A histidine on one strand of the copper chaperone PCu(A)C from Phyllobacteriaceae marks this binding site, a polar ring among valine, glycine and methionine neighbors. Around it lie loops rich in proline and glycine.

Target sequence: MKTRSIAFVTVVASVVATSALSHDFQGGSIGIIHPWSRATPPGAPVAGGYLKIENAGAEPDRLVSVTSEIAASTELHESVVKDGVASMRPAEGPLEVPAGQTVEVGAGNHIMFLKPVRTLKTGEEFKATLVFEKAGPIEVVFVV

The starting design is a helical minibinder of 94 residues: DEELRREIRVAERITREALEERKELAEELERLAKTPEEKEEVAEIKELHRKMVAQGRKLARERNKSGLFEQFLALYFAVHESIDEIRELIAEAQ

Every structure and binding effect described here is computed, not measured. Each mutant carries substitutions in the binder and is compared with the template, the best design up to that point.

## Mutant 1: positions 69 and 81

Q: On helix 3, Phe69 rests on target Pro45, while Glu81 touches target Ala107 and hydrogen-bonds to the Gly108 backbone. What does Phe69→Leu/Glu81→His do?

A: Predicted affinity rises, and this mutant becomes the template. Leu69 still meets Pro45, and His81 bonds to the backbone of target Gly106. Helix 1 gains contacts along target Gly43 to Pro45, while binder Leu73 and Leu75 lose some packing. Neither substitution can be credited alone.

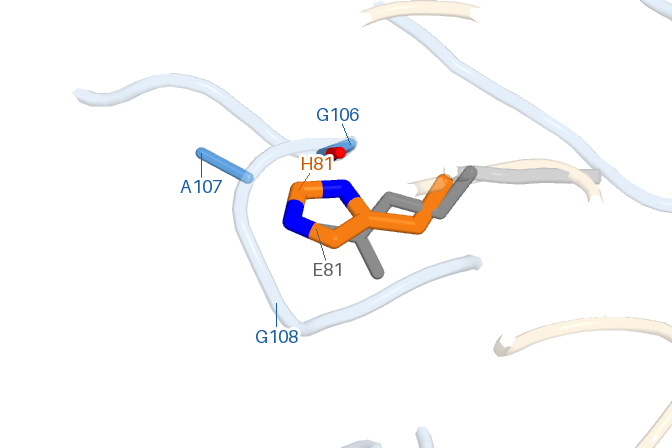
Glu81→His beside target Gly106, Ala107 and Gly108, with the old side chain gray, the new one orange and target residues blue. The close-ups each come from a single predicted structure, whose polar contacts are dashed; the text follows the consensus of the predictions, so the two can differ.

## Mutant 2: positions 73 and 81

Q: Leu73, on helix 3, lies against target Val46, and His81 bonds to target Gly106. How does Leu73→Val/His81→Glu compare?

A: It scores about level with the template, which is kept. Val73 reaches target Met88 as well as Val46, and Glu81 resumes its earlier contacts. The substitutions may both be neutral, or they may offset each other.

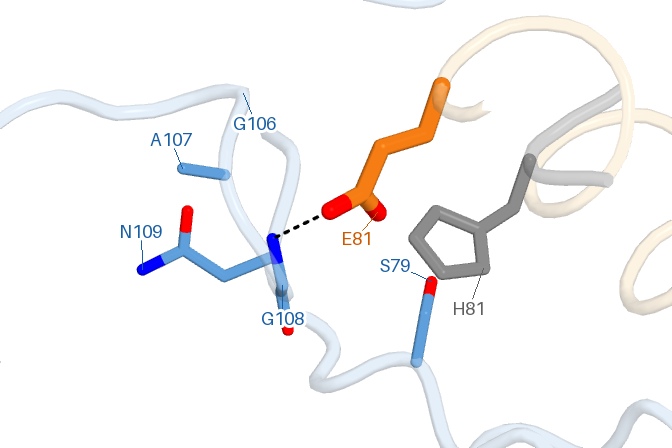
His81→Glu near target Ser79 and the stretch from Gly106 to Asn109.

## Mutant 3: position 52

Q: Met52, on helix 2, only grazes target Gly84. What follows from Met52→Phe?

A: The mutant is a better predicted binder, and Phe52 is carried forward. The ring settles against target Val81, probably giving a little-used position a useful hydrophobic contact.

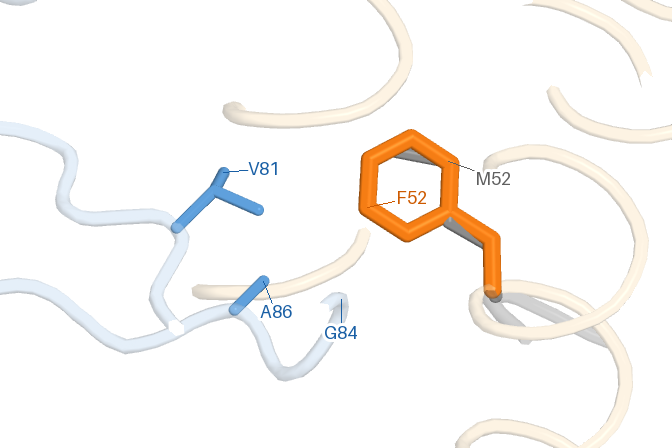
Met52→Phe with target Val81, Gly84 and Ala86.

## Mutant 4: position 52

Q: With Phe52 now against target Val81, what is the effect of Phe52→Asp?

A: The modelled interaction gets much weaker. No reliable bound arrangement emerges, so the new contacts are unknown. A short, charged side chain is presumably a poor partner for the nonpolar valine.

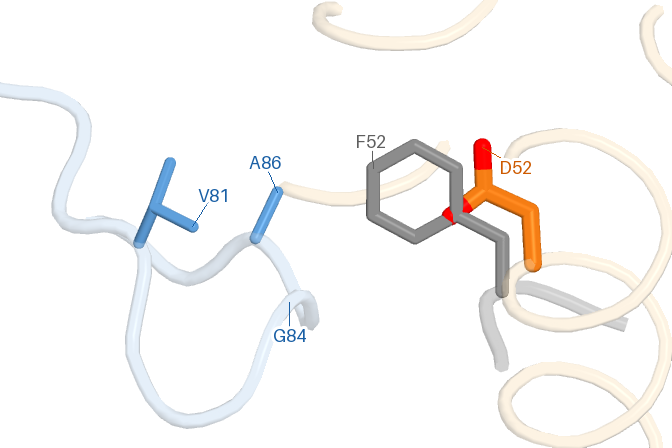
Phe52→Asp shown with target Val81, Gly84 and Ala86.

## Mutant 5: position 81

Q: In the current template, His81 hydrogen-bonds to the backbone of target Gly106 and Gly108 and lies against Ala107 and Gly108. How does His81→Phe fare?

A: It scores below the template. Phe81 covers the same loop but makes no hydrogen bonds. This exposed backbone seems to prefer a polar partner, which either histidine or glutamate can supply.

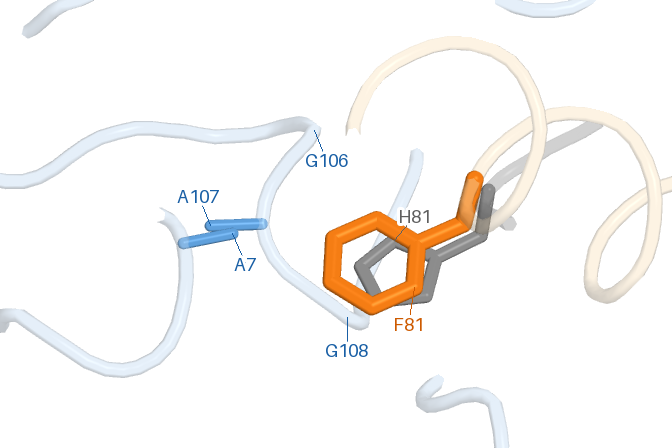
His81→Phe beside target Gly106, Ala107 and Gly108.

## Mutant 6: position 75

Q: Leu75, on helix 3, makes only glancing contact with target Ala86. What happens with Leu75→Phe?

A: Predicted affinity falls sharply. Phe75 is just as marginal at the interface, so the contacts do not explain the result. The larger ring might disturb the packing of the binder's own helices.

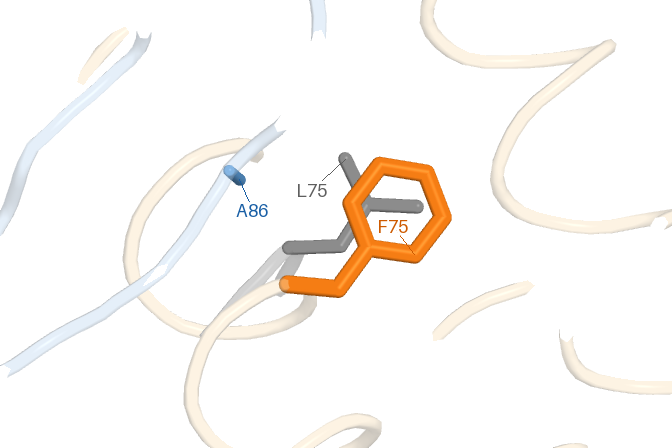
Leu75→Phe near target Ala86.

## Mutant 7: positions 13 and 84

Q: Arg13, on helix 1, leans on target Pro41, and Asp84, on helix 3, forms a salt bridge with target Arg38. What comes of Arg13→Tyr/Asp84→His?

A: The pair is predicted to impair binding. Tyr13 stays on Pro41, while His84 trades the salt bridge for a hydrogen bond to target Glu104. Binder Glu21 pairs with Arg38 instead. Losing the original charge pair is a plausible cause, although Tyr13 may contribute.

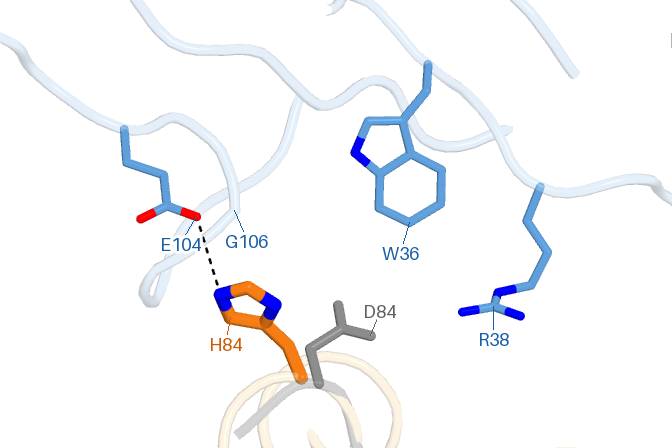
Asp84→His among target Trp36, Arg38, Glu104 and Gly106.

## Mutant 8: positions 52 and 55

Q: Phe52 touches target Val81. One turn along helix 2, Gln55 lies across target Val85 and Ala86 and hydrogen-bonds to the Ala86 backbone. Where does Phe52→Tyr/Gln55→Ile rank?

A: It scores far below the template. Tyr52 retains Val81, but Ile55 shifts to target Gly84, and binder Phe77 exchanges target Met112 for Met88. Isoleucine's side chain cannot hydrogen-bond, which may explain the drop, but the added tyrosine hydroxyl cannot be ruled out.

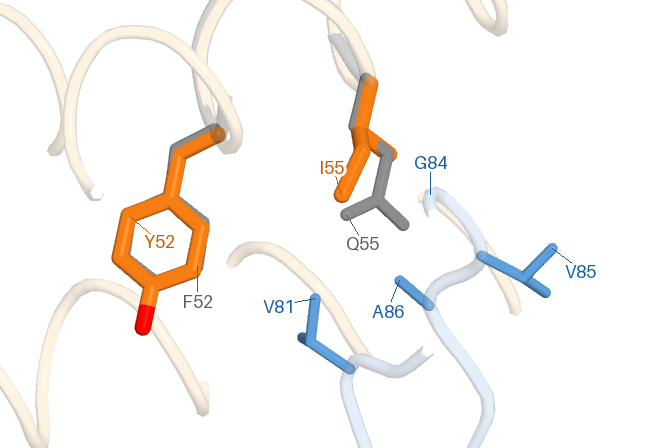
Phe52→Tyr/Gln55→Ile with target Val81, Gly84, Val85 and Ala86, the old binder overlaid on the new pose.

## Mutant 9: positions 80 and 81

Q: On helix 3, His80 both contacts and hydrogen-bonds to target Arg38, while His81 bonds to target Gly106 and Gly108. What does His80→Gln/His81→Glu change?

A: The result is a poorer predicted binder. Gln80 preserves the interactions with Arg38, whereas Glu81 only skims target Ser79, Gly106 and Gly108. A looser hold on the loop may be responsible, though mutant 2 shows that glutamate can be tolerated in another setting.

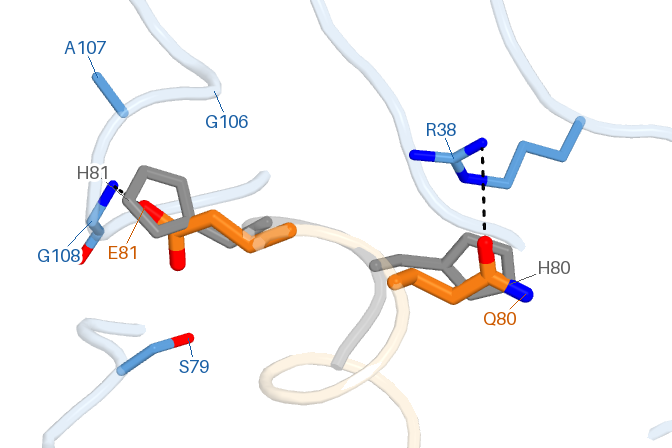
His80→Gln/His81→Glu with target Arg38, Ser79 and Gly106 to Gly108.

## Mutant 10: position 55

Q: Gln55 combines packing against target Val85 and Ala86 with a bond to the Ala86 backbone. How does Gln55→Tyr perform?

A: It is predicted to impair binding severely. Tyr55 keeps the packing but loses the hydrogen bond, and a new salt bridge from binder Lys51 to target Asp83 does not compensate. Together with mutant 8, this suggests that the bond from glutamine's amide matters more than bulk.

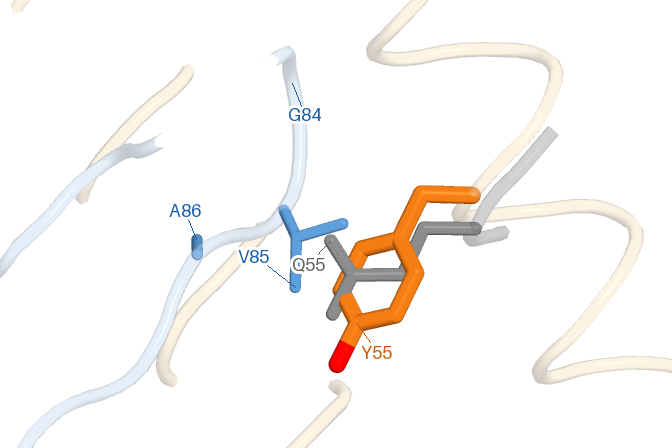
Gln55→Tyr beside target Gly84, Val85 and Ala86.

## Mutant 11: positions 7 and 75

Q: Glu7, on helix 1, touches target Pro45 and forms a salt bridge with target Lys115. Leu75 hardly reaches target Ala86. What results from Glu7→Leu/Leu75→Trp?

A: The modelled interaction becomes far weaker. Leu7 contacts both partners but cannot pair charges, and Trp75 gains no real hold on Ala86. Binder Phe52 also leaves target Val81, and binder Leu69 leaves Pro45. The lost salt bridge may matter, but mutant 6 suggests that a large ring at position 75 could be enough.

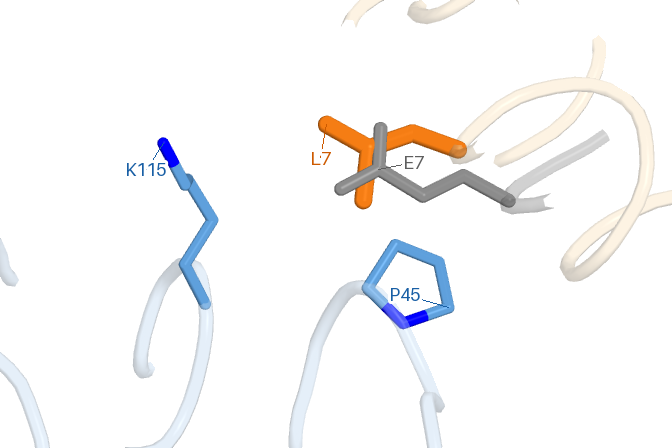
Glu7→Leu with target Pro45 and Lys115.

## Mutant 12: positions 51 and 77

Q: Lys51, on helix 2, rests on target Gly84. Phe77, on helix 3, sits among target Val46, Gly48, His110 and Met112. What does Lys51→Arg/Phe77→Leu do?

A: Predicted affinity falls steeply. Arg51 keeps Gly84 and adds a bond to the backbone of target Asp83, but Leu77 retains only His110. The reduced coverage at position 77 is the likelier cause, although this pair does not isolate it.

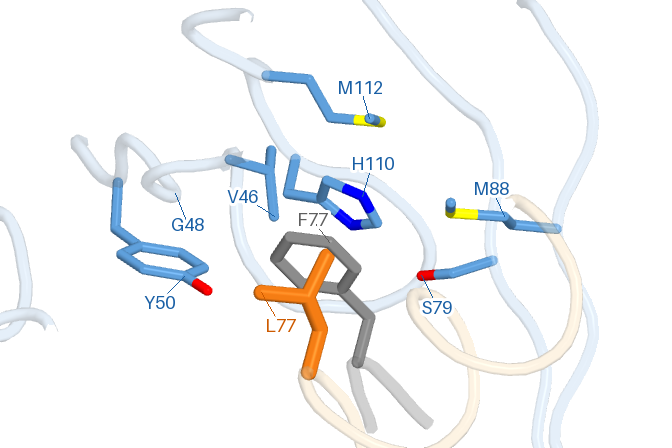
Phe77→Leu among target Val46, Gly48, His110 and Met112.

## Mutant 13: position 51

Q: Lys51 contacts only target Gly84. How does Lys51→Ser compare?

A: Predicted binding is essentially unchanged, and the template keeps its lysine. Ser51 also touches Gly84, so this contact apparently needs neither length nor positive charge.

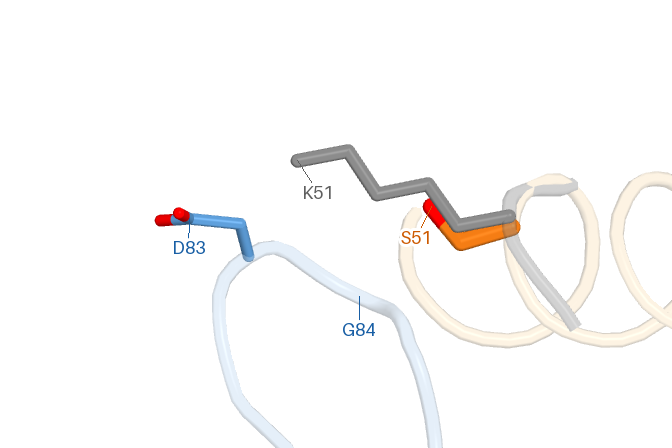
Lys51→Ser beside target Asp83 and Gly84.

## Mutant 14: position 14

Q: Ile14, on helix 1, lies against target Pro41. What is the effect of Ile14→Met?

A: The substitution is predicted to improve binding and joins the template. Met14 keeps Pro41 and also reaches target Ala44. Its longer, flexible side chain probably follows this nonpolar loop more closely than branched isoleucine can.

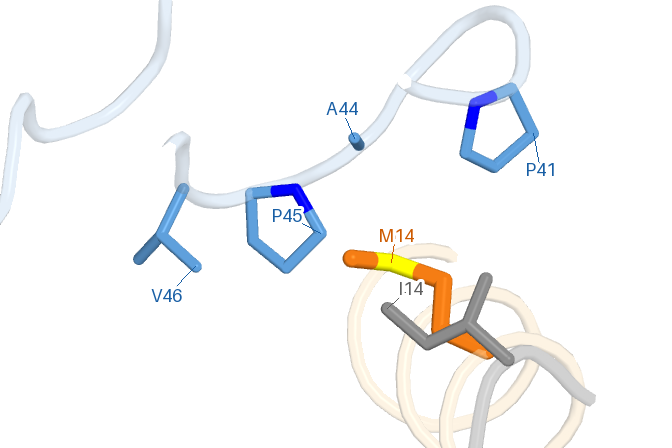
Ile14→Met with target Pro41, Ala44, Pro45 and Val46.

## Mutant 15: position 77

Q: Phe77 spans target Val46, Gly48, His110 and Met112. What happens with Phe77→Gly?

A: This is a much poorer predicted binder. Gly77 scarcely reaches His110, and binder Phe52 loses target Val81. Removing the ring likely leaves a gap in the interface, and glycine may also destabilize the helix.

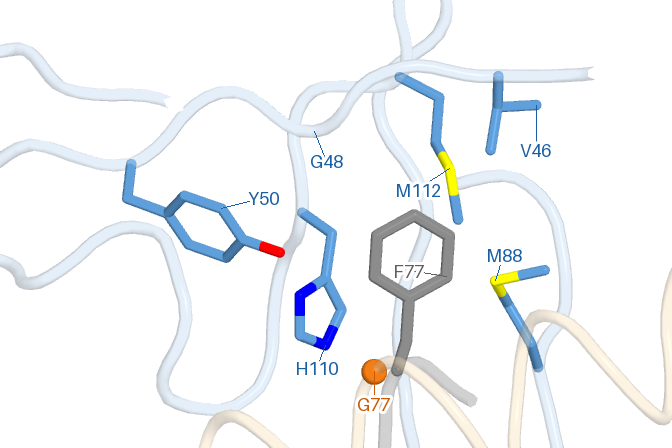
Phe77→Gly facing target Val46, Gly48, His110 and Met112.

## Mutant 16: position 77

Q: Phe77→Ile puts a branched hydrophobic side chain where the ring meets that same patch around target His110. How does it fare?

A: The mutant scores far below the template. Ile77, like Leu77 earlier, contacts His110 alone. Hydrophobic character appears insufficient here without the reach and flat face of the ring.

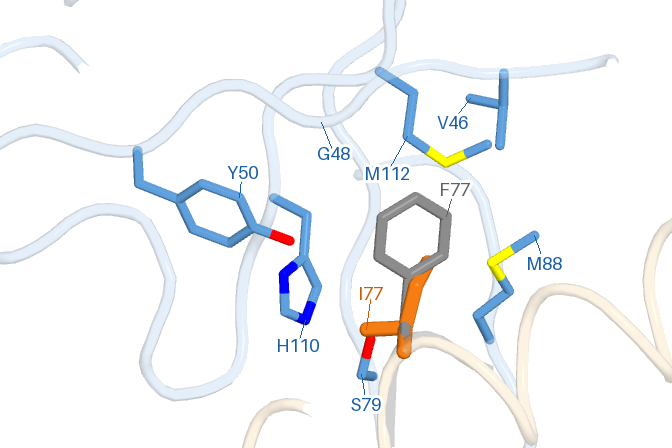
Phe77→Ile among target Val46, Gly48, His110 and Met112.

## Mutant 17: position 52

Q: Phe52 rests on target Val81. What follows from Phe52→Ile?

A: The modelled interaction gets weaker, so Phe52 stays. Ile52 finds no lasting contact with the target, and binder Gln55 loses its packing against target Ala86. Isoleucine is probably too short to reach Val81, though its nonpolar character may explain why it costs less than aspartate.

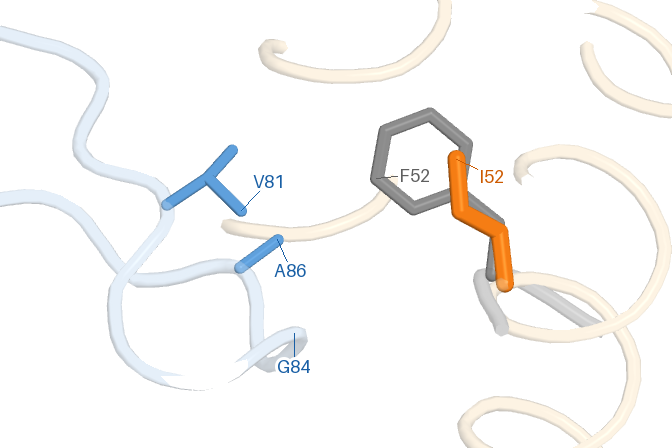
Phe52→Ile near target Val81, Gly84 and Ala86.

## What the target asks of a binder

The best design is mutant 14, which carries Ile14→Met/Met52→Phe/Phe69→Leu/Glu81→His. It is a far better predicted binder than the starting design, and its interface is modelled with confidence.

Final sequence: DEELRREIRVAERMTREALEERKELAEELERLAKTPEEKEEVAEIKELHRKFVAQGRKLARERNKSGLLEQFLALYFAVHHSIDEIRELIAEAQ

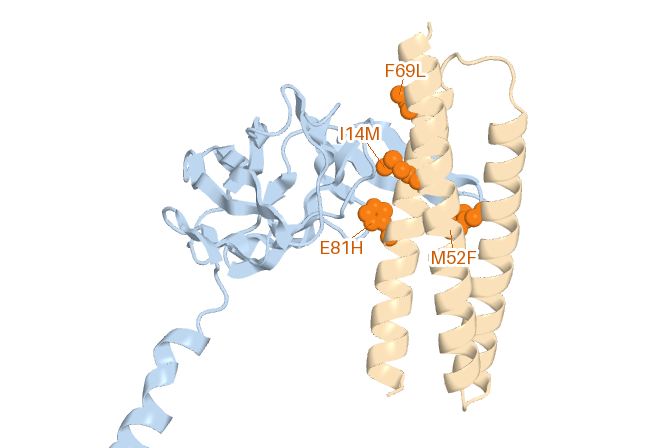
The final complex, with the target pale blue, the binder pale orange and side chains that differ from the start as orange spheres.

The predictions favor phenylalanine at binder position 77, covering target Val46, Gly48, His110 and Met112, and another phenylalanine at position 52, reaching target Val81. Along the target's proline-rich loop, they prefer flexible methionine to isoleucine at position 14.

Where the target exposes backbone, they favor polar partners: glutamine at 55 for target Ala86, and a hydrogen-bonding residue such as histidine at 81 for the loop around target Gly106. The salt bridges from binder Glu7 to target Lys115 and from binder Asp84 to target Arg38 seem worth keeping, although neither is tested alone. Position 51 is more forgiving and accepts serine.

The predictions argue against smaller side chains at 77, aspartate or isoleucine at 52, and replacements that give up the backbone hydrogen bonds at 55 or 81. They also disfavor aromatic rings at 75, where leucine is preferred even though it hardly meets the target.